Target, a heme-binding protein from Lachnospiraceae: MRKEDSMEDKQISDQIAAAVASRLREICRVDLAVAKRLTATIEQYCREQGLNAVIAVCNPKGNPIAVHVMDGAFLLSYDVAVKKAYTAAAVKMSTMELNALAQPGGTFYGIDRADGGRIVILGGGVPLKAGDRIVGALGISGGTAEQDDAAARYGAAALAQIWQESL

Starting minibinder: SDDDDEGLSDEERRERRERRRRIREILEKAFGGKIDTPEELEAAFQEAMKQLILAGWNDSDYDFLIEALKKKILKAIKRIRAVAAQ

Folding the sequences together gives this model.
């Protein structure tokens, strides 16, 4: 008597689990809408600091989602910003932290020759995190390592509010 | 699930319980109002997603999250169906 109801209940439960899994994926990584807001927010910060930067946001696989090139940014800053974001995603630490480990005598000395030159050890790259999950990464290039790192950390700190507002 | 704590230290188990308690509180708050329509269910789900972003969760919580959300949604769907049948 209840076999059809039990079968239907199980089918509905399975469909709900699949839909939930799909919707949870939306908060497993930064999407384009969040990336655009994040780059705009960091761009405003850079203007306030007098910094003409390239601002790159990538997914957890290191592929760019959005790249803003501010007027007046150096030609080289595009390549470097994209690589800083890639590096932060790939090694799961800031490129400033990686720089310290990559100095002569350090365990990672020479790591900037890895992966066909896509690894850079210049400050300005940070992973984007929600809890212990890496949901993307950010790369800033346009000033000193300290200026680029500060802009990247500013963006990382703004992520949670930007993401909440974008849902 | 709770059965996934094999090999965890006492500190790791405490952190997991605290993290999952926060997740449960988020879901209770998001789904705790009256959910009589599909629109209200979607609103509750969206609120839960916003709060999960703010709170964060670990990869090890994925199956827990799926199951917890599924339970809330199934309960809400049963209520929506009951209301629609009146």
């Amino acid at each position: 008597m209840r076999k059809e109801d039990s079968m239907e209940d199980k089918q509905i439960s399975d469909q709900i689990a699949a839909a939930v899994a799909s919707r949870l994926r939306e908060i497993c990584r930064v999407d384009l809408a969040v990336a655009k807001r994040l780059t705009a927010t960091i761009e405003q910060y850079c203007r306030e600091q007098g910094l003409n930067a390239v601002i790159a946001v990538c997914n957890p696989k290191g592929n760019p989602i959005a790249v803003h090139v501010m007027d007046g940014a150096f030609l080289l800053s595009y390549d470097v910003a994209v690589k800083k974001a890639y590096t932060a995603a790939a090694v799961k630490m800031s490129t400033m932290e990686l720089n310290a480990l990559a100095q002569p005598g350090g365990t990672f000395y020479g790591i900037d020759r890895a992966d066909g030159g896509r690894i850079v050890i210049l400050g300005g790259g940070v992973p984007l995190k929600a809890g212990d999950r890496i949901v993307g990464a950010l790369g800033i290039s346009g000033g000193t390592a300290e200026q680029d790192d500060a802009a990247a950390r500013y963006g990382a700190a703004a992520l949670a509010q930007i993401w909440q507002e974008s849902l | 699930s709770d059965d996934d704590d094999e090999g965890l230290s006492d500190e790791e188990r405490r952190e997991r319980r605290e993290r999952r308690r926060r997740i449960r509180e988020i879901l209770e708050k998001a789904f705790g109002g009256k959910i009589d329509t599909p629109e209200e269910l979607e609103a509750a789900f969206q609120e839960a997603m916003k709060q999960l972003i703010l709170a964060g969760w670990n990869d090890s919580d994925y199956d827990f999250l799926i199951e917890a959300l599924k339970k809330k949604i199934l309960k809400a769907i049963k209520r929506i169906r009951a209301v629609a049948a009146q």

The structures and outcomes described here were computed rather than measured, so they are plausible but unverified predictions.

As far as binding the target went, L54A/I66E was predicted to be strongly detrimental. In the binder, L54 on helix 2 had rested against target A160 and Q164, and I66 on helix 3 against target A17, V20 and A21. The variant could not be placed reliably on the target. Pressing a charged glutamate into a nonpolar patch was a plausible cause, although this pair alone could not separate the replacements. The starting design remained the template, the best design so far and the basis for the next variant.

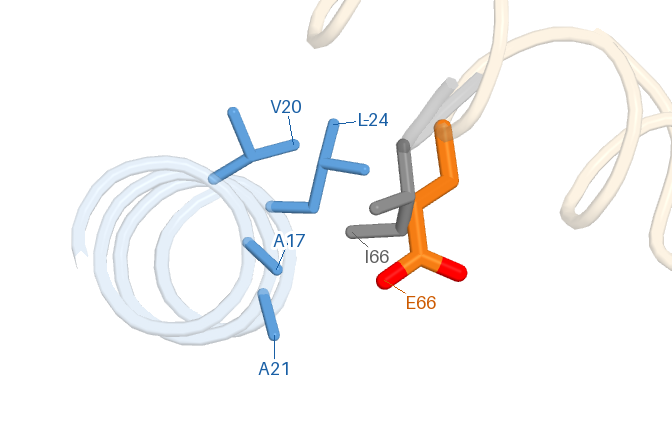
Binder I66E beside target A17, V20, A21 and L24, with the old side chain gray, the new one orange and target residues blue. Only one of the repeated predictions is pictured each time, with dashes for its possible hydrogen bonds; the text goes by what most predictions agree on, which may be fewer bonds.

The G56I/N58S variant was predicted to be a stronger binder than the template. Both positions lay in the binder's loop between helices 2 and 3. G56 had grazed target A130 and G131, whereas I56 found no lasting contact; N58 had leaned on target D132, whereas S58 only brushed it and G131. These thinner contacts did not explain the gain, though a new backbone hydrogen bond between binder K50 and target Q164 may have contributed. Both replacements were carried forward.

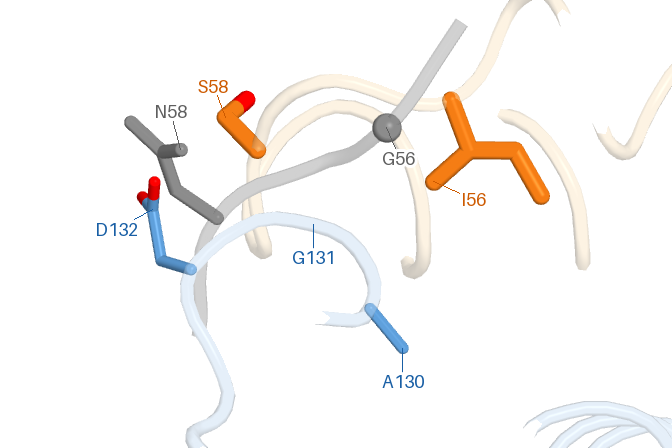
Binder N58S and G56I near target A130, G131 and D132.

For F45W/D59K, the predicted affinity declined sharply. On helix 2, tryptophan kept phenylalanine's contact with target R23 and added V20. At the start of helix 3, binder D59 had lain against target D132 and made a backbone hydrogen bond to it despite their like charges, but lysine scarcely reached it. An apparently better charge match thus produced no salt bridge, although the bulky tryptophan could also have caused the decline.

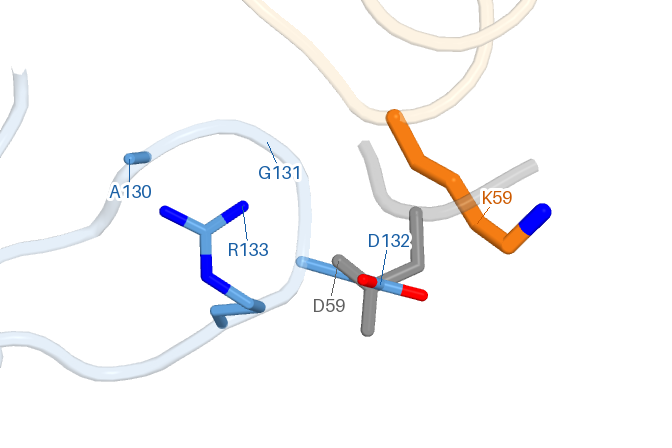
Binder D59K with target A130, G131, D132 and R133.

The computed effect of D59P/I77V was unfavorable for binding. Proline, which has no backbone amide hydrogen to donate, stayed against target D132 but lost the hydrogen bond. Farther along helix 3, the shorter valine gave up isoleucine's contact with target I16. Either loss could have mattered.

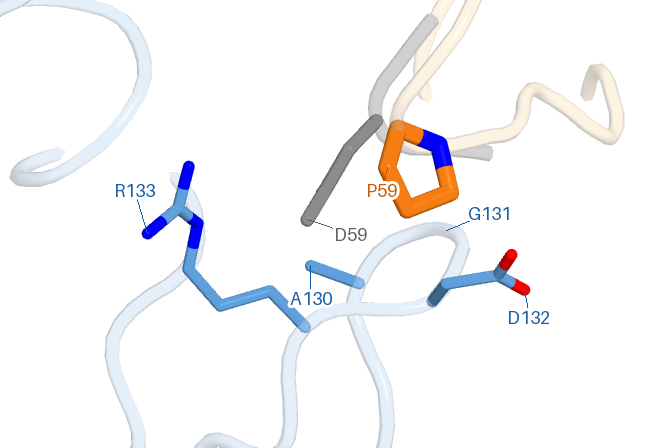
Binder D59P with target A130, G131, D132 and R133.

With S58H/K70Y, the binder's modelled hold on the target became much looser. Binder S58 had only skimmed target G131 and D132, while K70 on helix 3 had hydrogen-bonded to target S13 and lain against S13 and I16. No dependable pose emerged for the variant. A rigid aromatic ring may have fitted poorly in place of the flexible lysine, but the histidine could not be excluded as a cause.

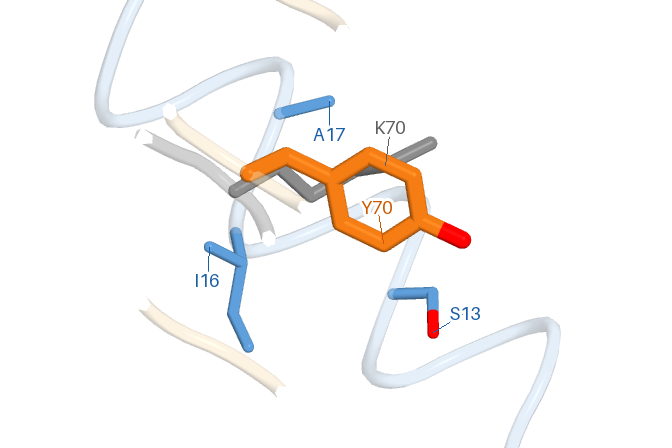
Binder K70Y beside target S13, I16 and A17.

In terms of target binding, F45I/W57L was predicted to be beneficial. Binder position 45 moved from target R23 to V20, a natural partner for nonpolar isoleucine, while loop position 57 stayed at the fringe of the interface. Binder M49 gained target V20 and L167 but lost I27, and binder L52 reached target L24. The salt bridge from binder E42 to target R23 disappeared, as did the contact of binder I66 with target A17. Smaller side chains may have let helix 2 settle differently. This variant became the template.

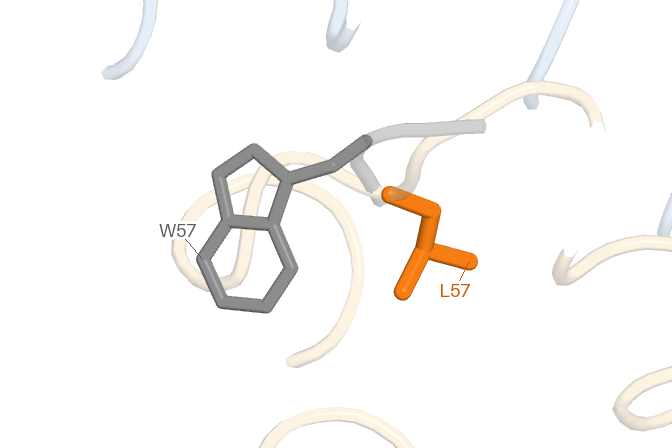
Binder W57L, with the old binder laid onto the new pose and no target residue near enough to draw.

The I53P/K70I variant was expected to be a far weaker binder than the template. On helix 2, I53 had nestled among target L24, I27, W163, Q164 and L167, and binder K70 had by now formed a salt bridge with target D14. The variant had no trustworthy placement. Proline probably distorted the helix at a central hydrophobic contact, while isoleucine removed the charge needed for the bridge.

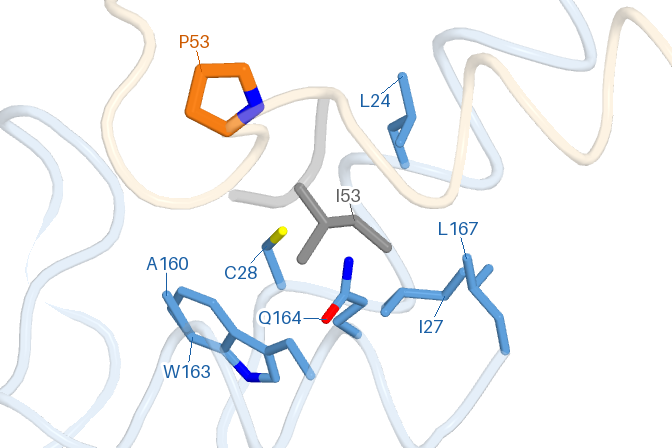
Binder I53P, laid onto the earlier design's pose, among target L24, I27, C28, A160, W163, Q164 and L167.

For L74V/R81P, the computed affinity held steady. Late in helix 3, L74 had touched target D9 and K10; valine touched D9 and S13, with a backbone hydrogen bond to the latter. Proline gave up arginine's salt bridge to target D9. New contacts from binder L54 to target A160 and from binder I66 to target A17 and A18 may have compensated. Neither replacement was kept.

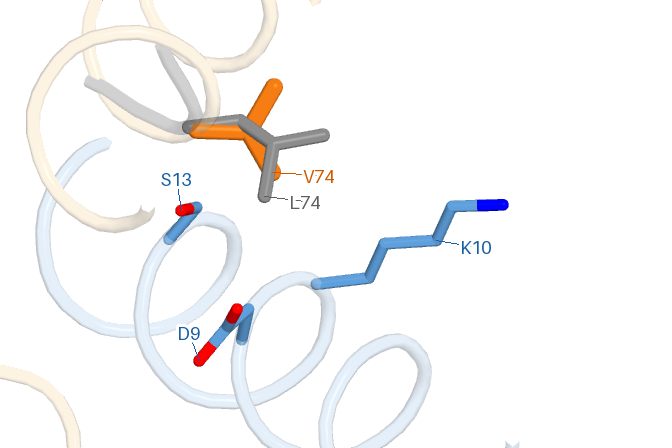
Binder L74V near target D9, K10 and S13.

The predicted effect of K50N/I56V was neutral for binding. On helix 2, asparagine kept the backbone hydrogen bond to target Q164 but lost lysine's packing against Q164 and L167. Binder position 56, by then resting on target A160, shifted to A130 as valine. Binder L54 picked up target A160 and binder S58 hydrogen-bonded to the target's D132 backbone, perhaps balancing the losses. The template was unchanged.

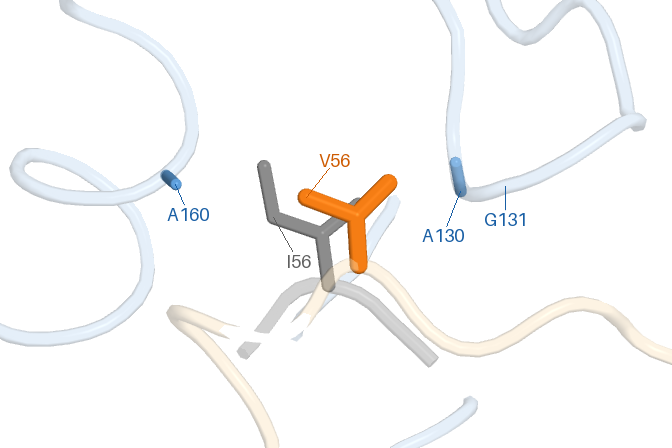
Binder I56V near target A130, G131 and A160.

With I56G, the binder's modelled hold became tighter. Restoring the starting glycine removed this loop position's contact with target A160 and left only a glancing touch on G131. Binder I53 took over target A160 while releasing I27. Glycine's small size or backbone freedom may have helped I53 settle, at least in this template. The replacement was carried forward.

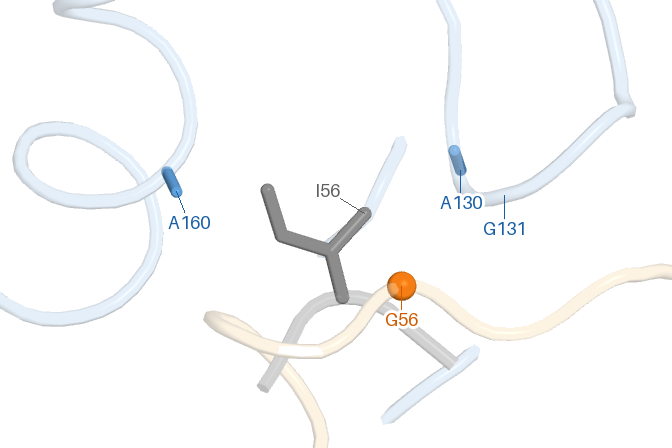
Binder I56G near target A130, G131 and A160.

As far as predicted binding went, S58N/R81K was beneficial. Asparagine, the starting residue, kept serine's packing on target D132 and the hydrogen bond to its backbone, though another hydrogen bond to that residue was lost. Lysine preserved arginine's salt bridge with target D9 and also packed against it. Binder L54 gained target A160, while binder K50 lost its backbone hydrogen bond to target Q164. These trades did not single out either replacement, and both entered the template.

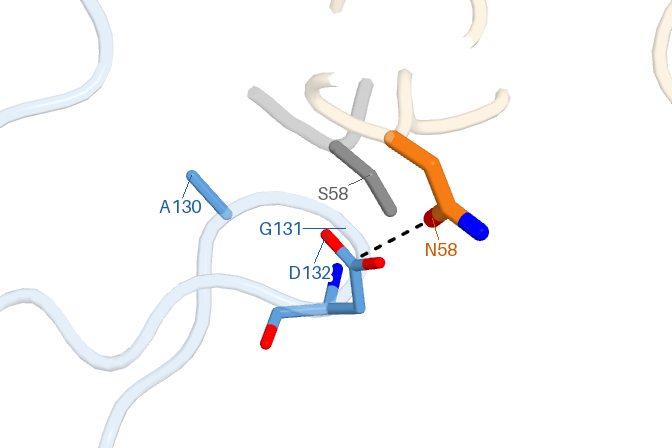
Binder S58N beside target A130, G131 and D132.

The R24A/K70R variant was predicted to bind much like the template. Binder position 24, on helix 1, had no lasting target contact before or after. K70 had merely touched target D14, whereas arginine formed a salt bridge with it and reached S13; binder D59 also bridged to target R25. Exposed salt bridges often gain little because water competes for the charges, which may explain the result. The variant was set aside.

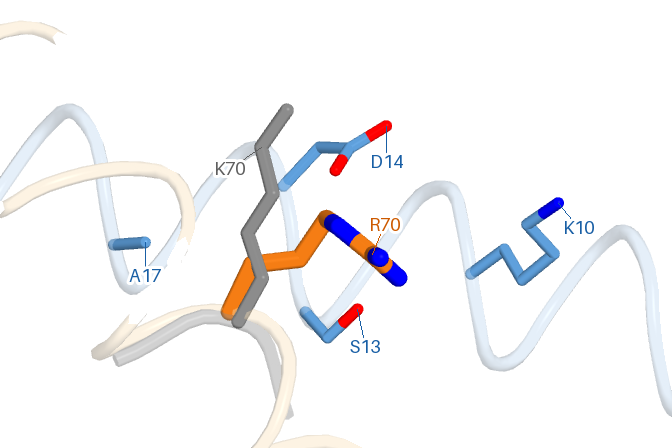
Binder K70R with target K10, S13, D14 and A17.

For L54A/K81R, the expected affinity stayed about level, and the template stood. Alanine barely reached target A160 and Q164, where leucine had packed, while arginine kept the salt bridge to target D9. Binder K50 regained its backbone hydrogen bond to target Q164. The tolerance of L54A here pointed to I66E as the likelier cause of the first variant's large decline, although the templates differed.

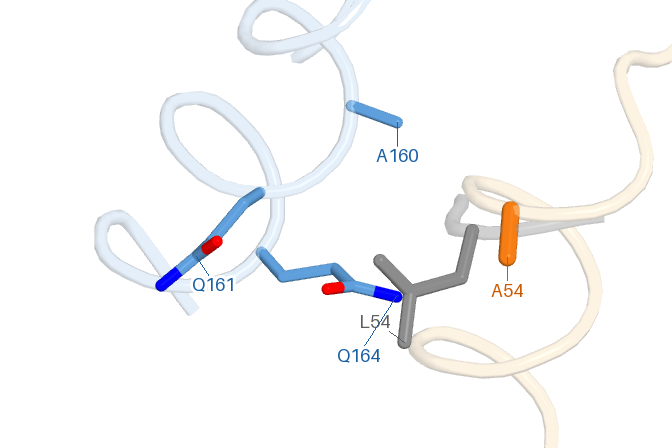
Binder L54A beside target A160, Q161 and Q164.

The computed effect of I66P was unfavorable for binding. Proline touched target A21 just as isoleucine had, and binder L74 gained target K10, so the contacts did not explain the decline. Proline interrupts helical hydrogen bonding, making strain within helix 3 a reasonable inference.

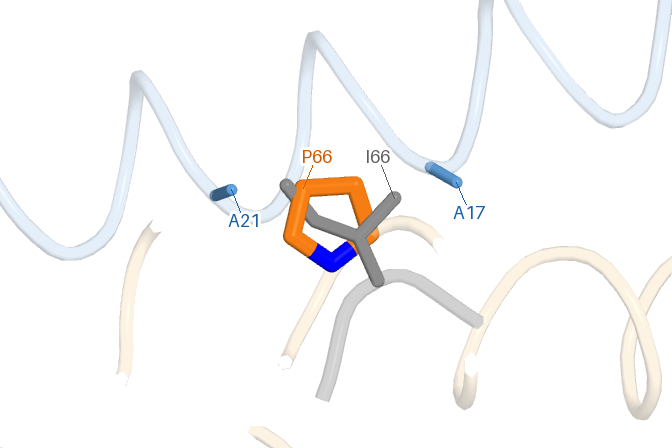
Binder I66P beside target A17 and A21.

With L57F/K78R, the binder's predicted hold became much looser. In the loop, L57 had only brushed target L24 and A130 through D132, whereas phenylalanine packed against L24. On helix 3, K78 had grazed target S6 and D9, whereas arginine hydrogen-bonded to S6 and formed a salt bridge with D9. Binder K70 and L74 also gained target A17 and K10, respectively. These added contacts left the large loss unexplained, a reminder that a busier interface need not be a better one.

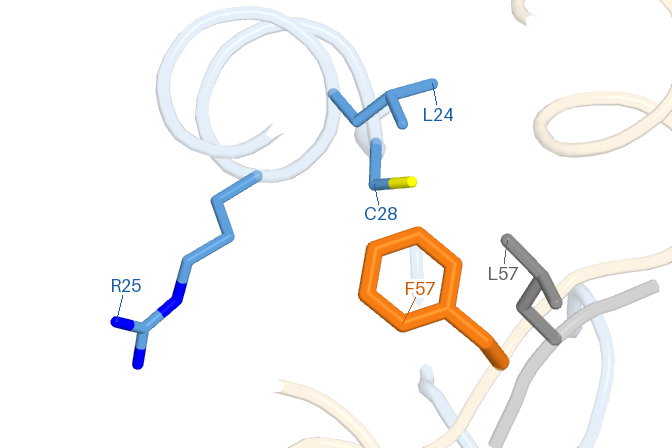
Binder L57F near target L24, R25 and C28.

As far as binding the target went, Y62F was predicted to be neutral. Both rings, projecting from helix 3, lay against target A21 and R25. Because this lone replacement removed only the hydroxyl, that group appeared dispensable. The template kept tyrosine.

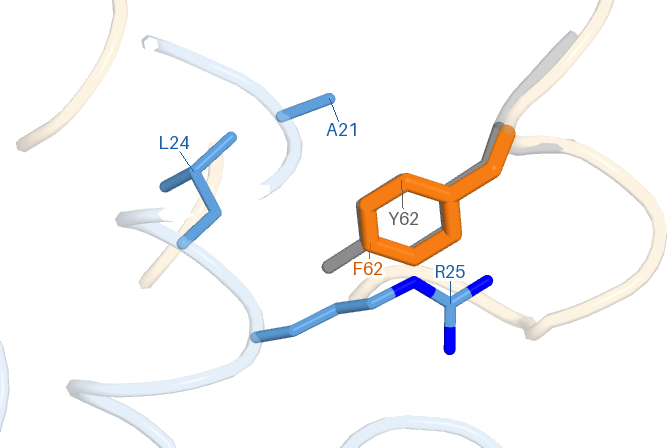
Binder Y62F beside target A21, L24 and R25.

The L54H/K70R variant was about equal to the template in modelled binding and was not adopted. Histidine kept leucine's contact with target A160 and hydrogen-bonded to Q164, which binder I53 no longer touched. Arginine again reached target S13 and bridged to D14, and binder D59 again paired with target R25. Once more, extra polar contacts brought no evident net gain.

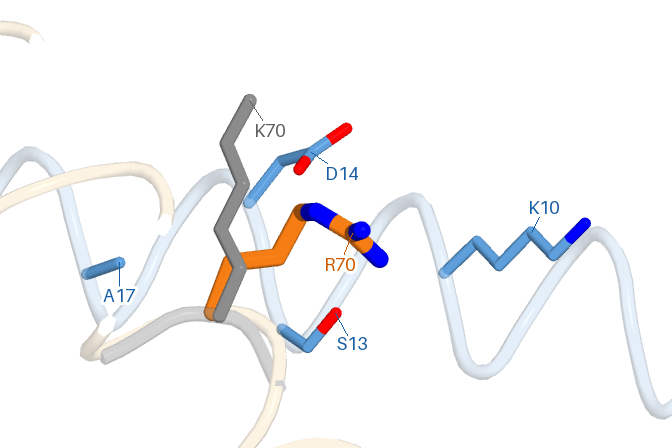
Binder K70R alongside target K10, S13, D14 and A17.

For D59L/K81N, the predicted affinity declined. Binder D59 had made a salt bridge with target R133 and a backbone hydrogen bond to D132; leucine instead lay against target R25 and A130. Binder N58 left target D132 for C28, and binder L69 lost target A17. At position 81, neutral asparagine offered target D9 a hydrogen bond in place of a salt bridge. Losing either charge pair, or rearranging the loop, could have been responsible.

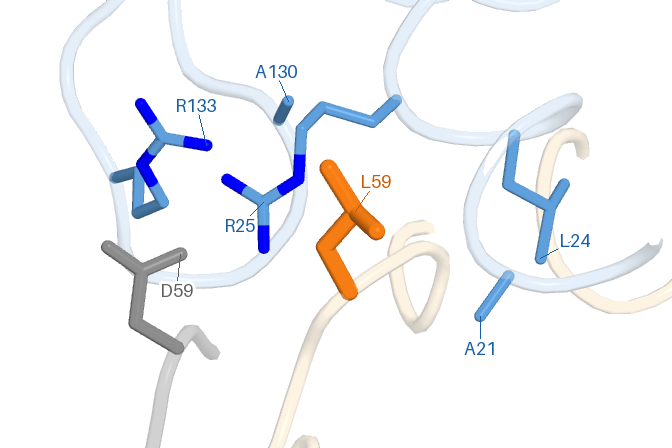
Binder D59L, with the old binder laid onto the new pose, near target A21, L24, R25, A130 and R133.

The best design overall was the template left by S58N/R81K. It had a confident modelled interface and was predicted to bind far better than the start. With positions 56 and 58 restored, its net replacements were F45I/W57L/R81K.

Final sequence: SDDDDEGLSDEERRERRERRRRIREILEKAFGGKIDTPEELEAAIQEAMKQLILAGLNDSDYDFLIEALKKKILKAIKRIKAVAAQ

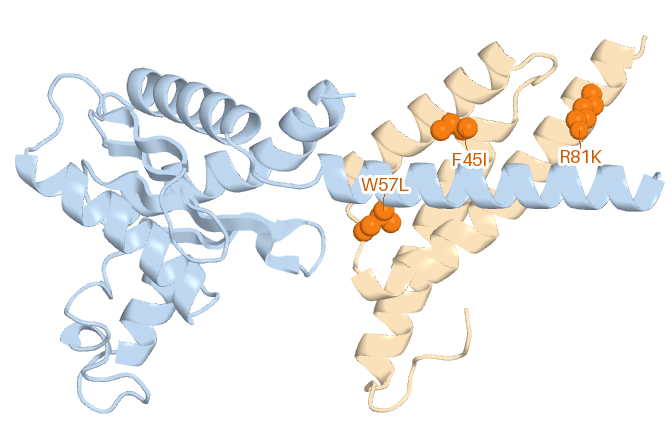
The whole final complex, with the target pale blue, the binder pale orange and side chains that differ from the start as orange spheres.

The predictions favored a nonpolar binder face against the target's helices. On helix 2, aliphatic I45, M49 and I53 together covered target V20, L24, W163 and L167, with I53 reaching most widely. On helix 3, an aromatic ring at 62 and nonpolar I66, L69, I73, L74 and I77 followed the target helix from R25 back to D9. Polar residues suited the edges: binder N58 and D59 at target D132 and R133, and lysine or arginine at binder 70 and 81, near target D14 and D9. Binder position 54 tolerated variety, while glycine at 56 was preferred to isoleucine when tested alone.

The predictions argued against proline at binder 66 and, less directly because the replacements came in pairs, against proline at 53, a charge at 66, tyrosine or isoleucine at 70, and giving up D59. The combinations that enlarged binder 45 or 57 also fared poorly, even though those side chains gained contacts.